The target is an HTH hxlR-type domain-containing protein.

Target sequence: MTESELNKAIAPASYALNILAGKWNLKILAVLCSYNEIRYNELKRKVYGITGTMLNQSLKDLIENGIVQRVQYNEVPSRVEYSLTGAGLELIPIFEQLFLWGENQLEKSKS

Starting minibinder: MTEEERFVLKAFLSFWSVIEDIRKSDGSGGAIRELNRRLDELNEQLEAIKNSPALALALASLLRAIQ

All structures and binding effects described here come from computational prediction rather than measurement.

## Mutant 1: Pro53

Changing the binder's proline 53 to leucine gave weaker predicted binding than the parent, here the starting design. Pro53, in helix 3, had rested against target Leu6. The mutant could not be placed reliably on the target, so its contacts offered no explanation. Proline stayed.

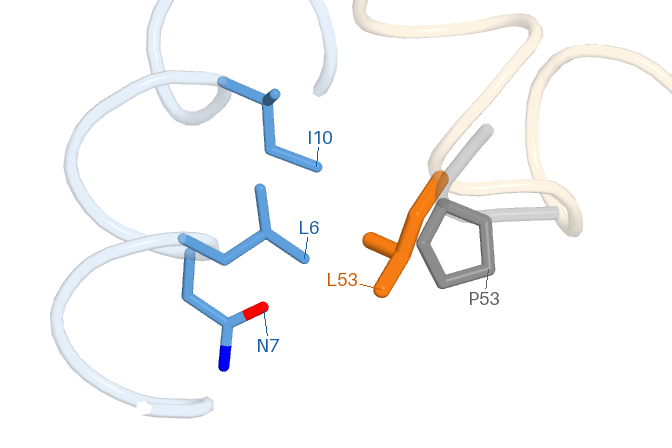
Proline 53 to leucine, with the old side chain in gray, the new one in orange, and target Leu6, Asn7 and Ile10 in blue. Only one of the repeated predictions is pictured each time, with dashes for its possible hydrogen bonds; a bond that most other predictions lack is treated as absent in the text.

## Mutant 2: Leu57

For leucine 57 to phenylalanine, the predicted binding outlook was neutral. The leucine lay against target Ala9 and Ile10, whereas the ring met target Leu6, which binder Pro53 no longer touched. This looked like an even trade of hydrophobic contacts, despite new hydrogen bonds elsewhere, and the parent was kept.

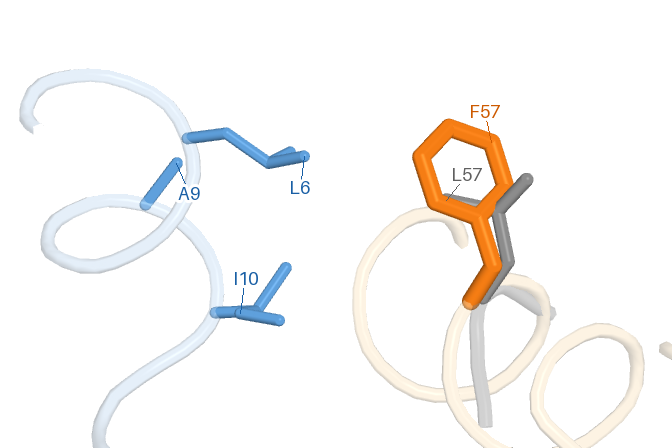
Leucine 57 to phenylalanine, with target Leu6, Ala9 and Ile10.

## Mutant 3: Leu13

Leucine 13 to methionine sent predicted binding sharply upward. In helix 1, methionine kept leucine's contacts with target Phe99 and Leu106 and added Gly102 and Glu103. Its longer, unbranched side chain probably followed the target helix more closely. Among other shifts, the backbone of binder Ile19 gained a hydrogen bond to target Ser34, while binder Glu47 lost its bond to target Gly22. This mutant became the parent.

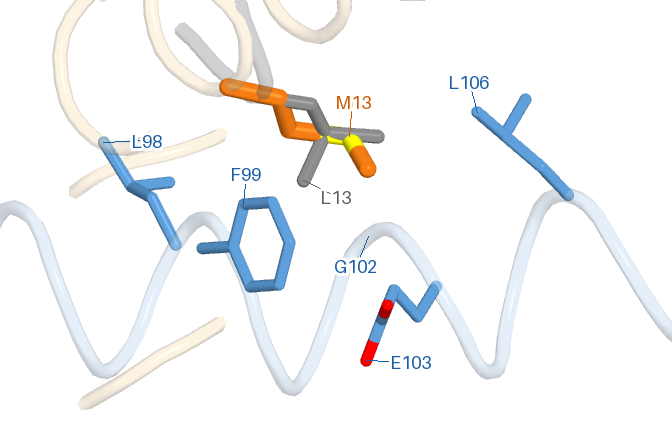
Leucine 13 to methionine, with target Phe99, Gly102, Glu103 and Leu106.

## Mutant 4: Leu46

Leucine 46 to phenylalanine yielded a binder expected to grip the target more firmly than the parent. Both side chains reached from helix 2 to target Leu20 and Leu26, so the larger ring may have filled that hydrophobic patch better. Binder Asn36 also gained hydrogen bonds to the target backbone, although binder Leu42 and Asn43 lost contacts. The substitution was carried forward.

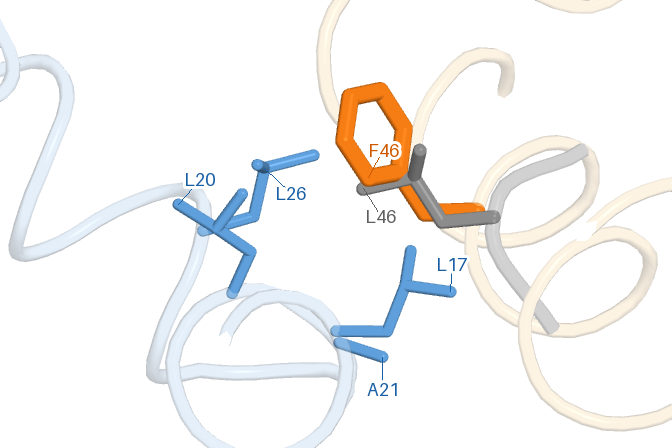
Leucine 46 to phenylalanine, with target Leu17, Leu20, Ala21 and Leu26.

## Mutant 5: Phe12

Against the parent, phenylalanine 12 to histidine was predicted to bind far more weakly. Phe12 sat among target Leu20, Phe95 and Leu98, and histidine lost touch with Leu20. A smaller, polar ring presumably paid for burial in this greasy site without a hydrogen bond in return. Phenylalanine stayed.

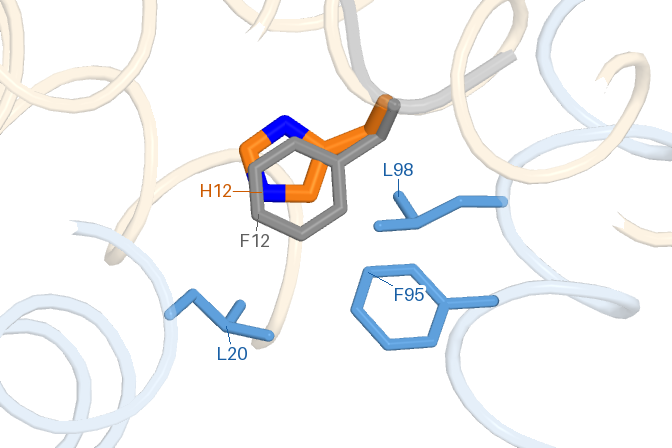
Phenylalanine 12 to histidine, with target Leu20, Phe95 and Leu98.

## Mutant 6: Asn36

The computed binding outlook for asparagine 36 to phenylalanine was negative. The asparagine hydrogen-bonded to target Lys27 and the backbone of Lys46 and Tyr48. The ring leaned on target Lys27, Val31, Lys46 and Val47, but that packing apparently could not replace the polar interactions. The substitution was dropped.

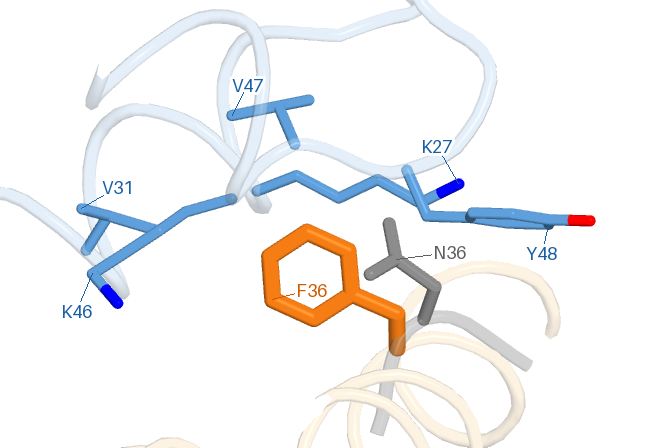
Asparagine 36 to phenylalanine, with target Lys27, Val31, Lys46, Val47 and Tyr48.

## Mutant 7: Leu62

Leucine 62 to lysine drove modelled binding steeply downward. Either residue contacted target Trp101, but with lysine present, binder Met1 and Ala65 lost that tryptophan and binder Leu9 lost target Leu98. The charge likely unsettled the surrounding hydrophobic cluster. Leucine was retained.

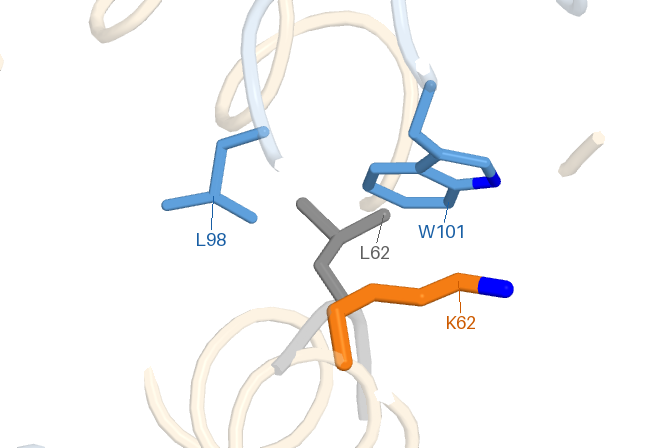
Leucine 62 to lysine, with target Leu98 and Trp101.

## Mutant 8: Met1

Methionine 1 to tyrosine produced a binder predicted to hold the target far less firmly. At the binder's N terminus, tyrosine kept methionine's contacts with target Trp101 and Gln105 and even added a hydrogen bond to Gln105. The contacts did not explain the loss, and the parent stood.

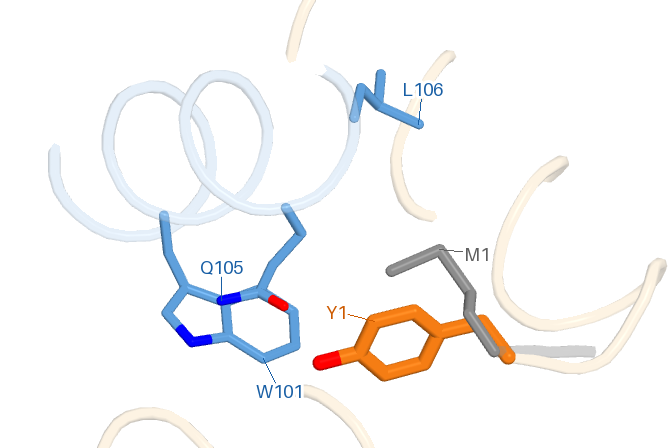
Methionine 1 to tyrosine, with target Trp101, Gln105 and Leu106.

## Mutant 9: Asn36

Asparagine 36 to aspartate was about equivalent to the parent in predicted binding. Aspartate gave up the hydrogen bonds to the target backbone but formed a salt bridge with target Lys27 and stayed against Tyr48. Together with the phenylalanine result, this suggested that a polar partner for Lys27 mattered, whether neutral or acidic. Asparagine stayed.

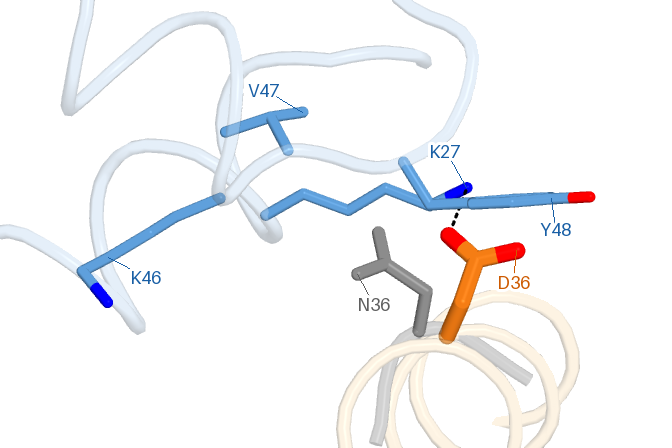
Asparagine 36 to aspartate, with target Lys27, Lys46, Val47 and Tyr48.

## Mutant 10: Leu9

For leucine 9 to glutamate, the modelled binding outlook was strongly negative. Leu9, in helix 1, nestled against target Leu98, Trp101 and Gly102. Glutamate lost Leu98, and nearby binder Met13 lost target Glu103 and Leu106. A polar side chain seemed poorly suited to this nonpolar surface, and it was not kept.

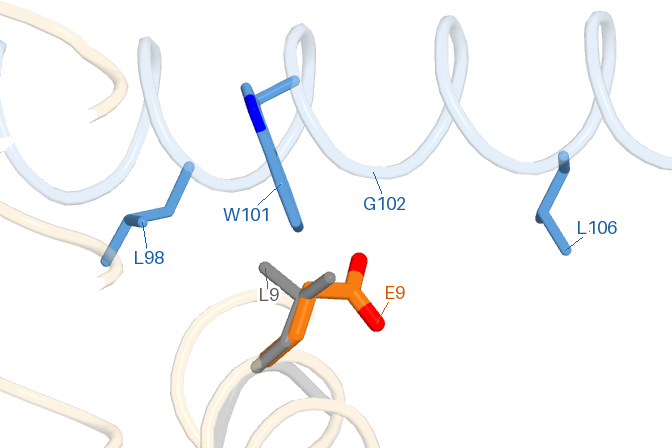
Leucine 9 to glutamate, with target Leu98, Trp101, Gly102 and Leu106.

## Mutant 11: Lys10

Lysine 10 to glutamate moved predicted binding in neither direction. Lysine lay against target Leu106, which glutamate only grazed. Tolerance of a charge reversal suggested that this position contributed little. The parent was unchanged.

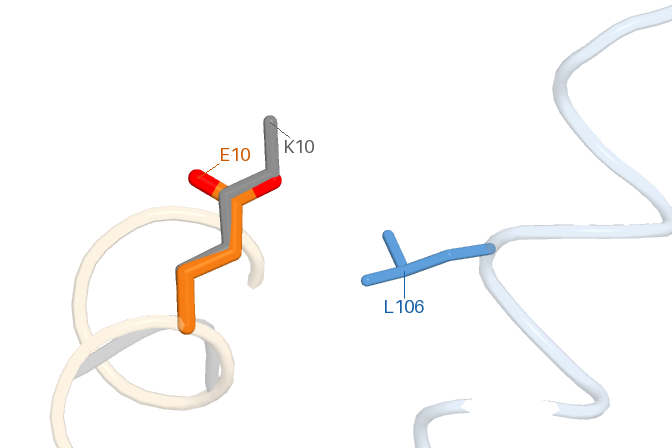
Lysine 10 to glutamate, with target Leu106.

## Mutant 12: Arg6

Arginine 6 to serine gave a binder expected to grip about as firmly as the parent. The arginine only brushed target Leu106 and Ser109, and serine made no consistent contact, so there was probably little to lose. Arginine remained.

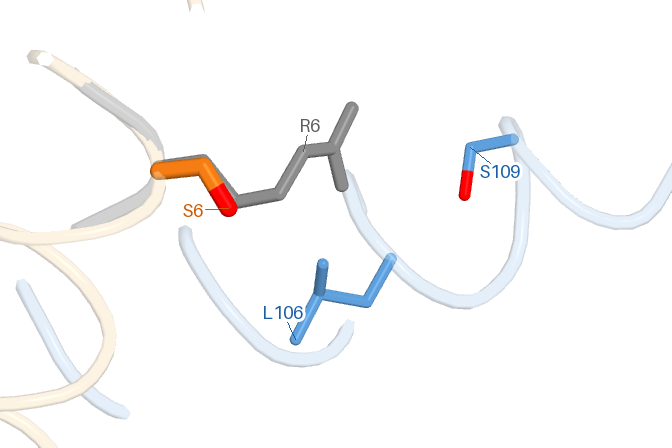
Arginine 6 to serine, with target Leu106 and Ser109.

## Mutant 13: Ile66

Compared with the parent, isoleucine 66 to valine was weaker in computed binding. Near the end of helix 3, valine still met target Leu98 and Trp101 and added Gln97. Being a carbon smaller, it may have covered the hydrophobic patch less fully. Isoleucine was kept.

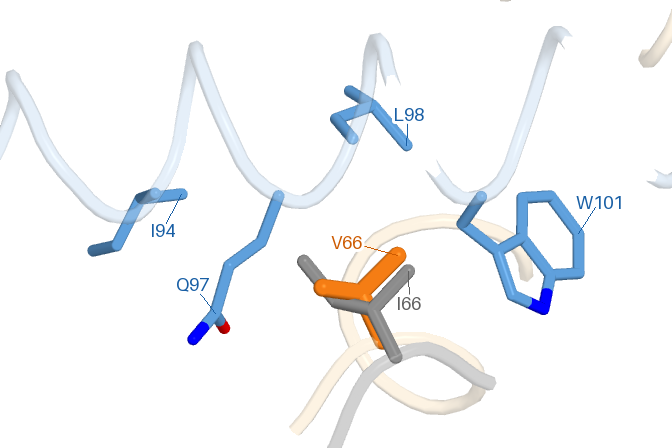
Isoleucine 66 to valine, with target Ile94, Gln97, Leu98 and Trp101.

## Mutant 14: Ala56

The predicted binding outlook for alanine 56 to leucine was positive. From helix 3, alanine scarcely reached target Ala13 and Leu17, while leucine settled against Ile10, Ala13, Ser14 and Leu17, apparently filling vacant space. Binder Phe46 also picked up target Leu17 as binder Leu59 released it, and binder Gly27 and Asn43 gained hydrogen bonds to the target. This mutant became the parent.

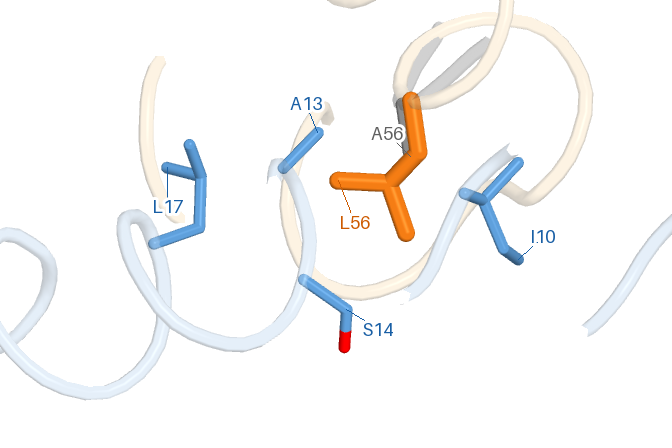
Alanine 56 to leucine, with target Ile10, Ala13, Ser14 and Leu17.

## Mutant 15: Ile19

Isoleucine 19 to histidine pushed computed binding sharply downward. Ile19, in helix 1, contacted target Ala30 and Cys33. Histidine traded Ala30 for packing against Ser34 and hydrogen-bonded to the Cys33 backbone, but binder Arg23 lost its own bond there and binder Ile22 lost target Tyr35. The new bond probably just replaced an old one while hydrophobic packing suffered. Isoleucine stayed.

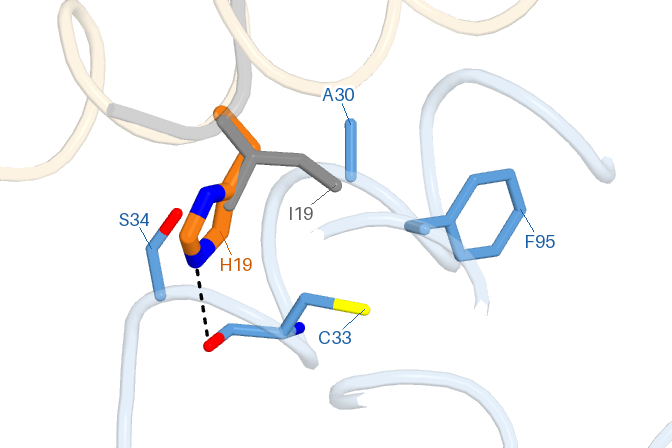
Isoleucine 19 to histidine, with target Ala30, Cys33, Ser34 and Phe95.

## Mutant 16: Lys50

Lysine 50 to asparagine yielded a binder with a looser predicted grip. Lysine stretched from helix 2 across target Leu17, Asn18 and Ala21, whereas asparagine touched only Leu17, suggesting that length mattered. Binder Asn43 and Glu47 also lost their hydrogen bonds to the backbone of target Gly22. Lysine was retained.

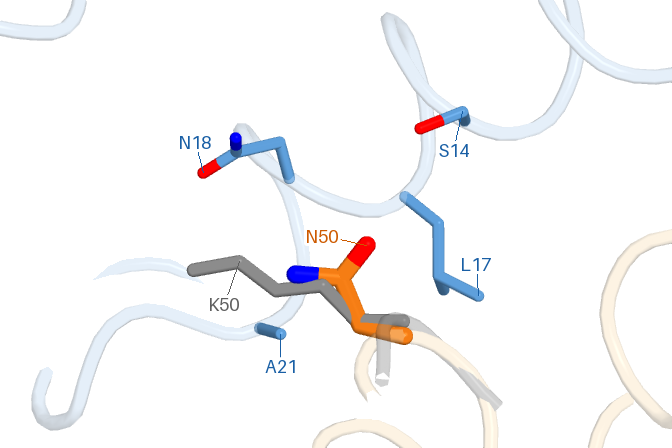
Lysine 50 to asparagine, with target Ser14, Leu17, Asn18 and Ala21.

## Mutant 17: Leu56

Leucine 56 to methionine was predicted to bind more weakly than the parent. Both touched target Ile10, Ala13, Ser14 and Leu17, so the contacts alone gave no reason. Branched leucine may have supplied the bulk that alanine lacked without methionine's extra flexibility. Leucine stayed.

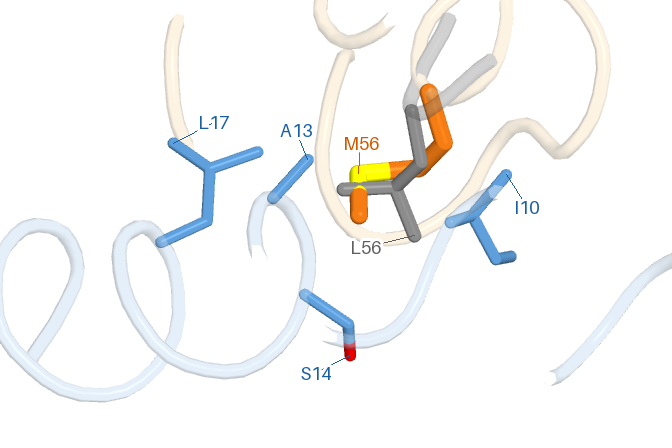
Leucine 56 to methionine, with target Ile10, Ala13, Ser14 and Leu17.

## Mutant 18: Met1

For methionine 1 to serine, the computed binding outlook was neutral. Serine gave up methionine's contacts with target Trp101 and Gln105 and found no lasting replacement. Those contacts therefore seemed dispensable, and the earlier penalty was likely particular to tyrosine. The parent was kept.

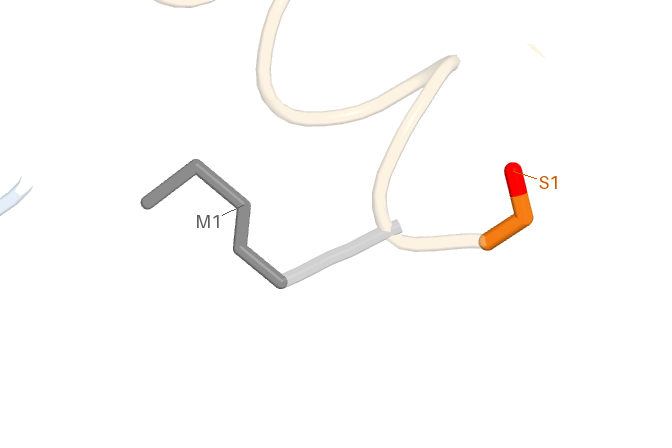
Methionine 1 to serine, with the old binder overlaid on the new pose and no target residue near enough to draw.

## Mutant 19: Leu9

Leucine 9 to glutamine sent predicted binding steeply downward. Glutamine lost leucine's contacts with target Leu98 and Trp101, keeping only Gly102. Since both this neutral amide and glutamate fared badly, the likely problem was lost hydrophobic packing rather than charge alone. Leucine was retained.

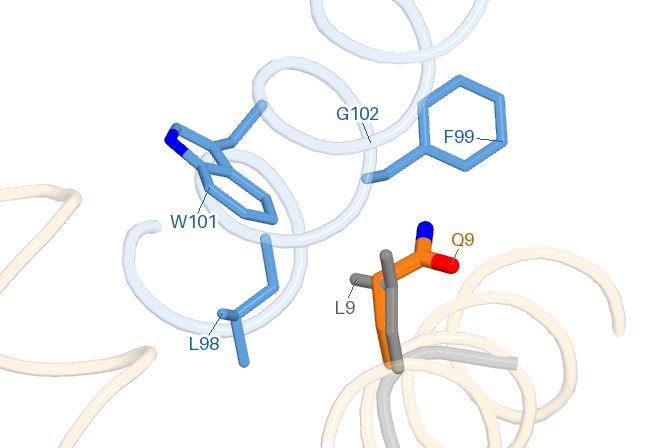
Leucine 9 to glutamine, with target Leu98, Phe99, Trp101 and Gly102.

## What the predictions favored

The best design combined leucine 13 to methionine, leucine 46 to phenylalanine and alanine 56 to leucine, and was predicted to bind far better than the start.

Final sequence: MTEEERFVLKAFMSFWSVIEDIRKSDGSGGAIRELNRRLDELNEQFEAIKNSPALLLALASLLRAIQ

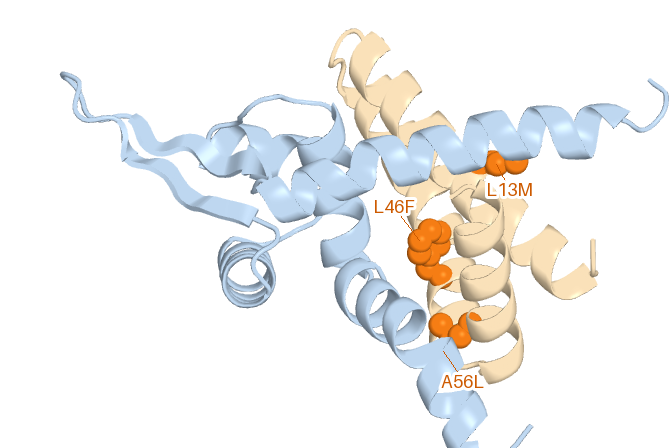
The final complex, with the target in pale blue, the binder in pale orange, and the substituted Met13, Phe46 and Leu56 side chains as orange spheres.

The predictions favored a largely hydrophobic binder face. Against the target helix bearing Phe95, Leu98 and Trp101, that meant leucine at binder positions 9 and 62, phenylalanine at 12, methionine at 13 and isoleucine at 66. Across target Ile10 to Cys33, it meant leucine at binder position 56, phenylalanine at 46, isoleucine at 19 and a long lysine at 50. Binder position 36 did best with asparagine or aspartate facing target Lys27, and proline was preferred to leucine at 53. Binder positions 6, 10 and 57 tolerated the substitutions tried.

The predictions argued most strongly against polar or charged side chains at binder positions 9, 12, 19 and 62, and against tyrosine at 1. They also disfavored shortening 50 or 66, phenylalanine at 36, and methionine in place of leucine at 56.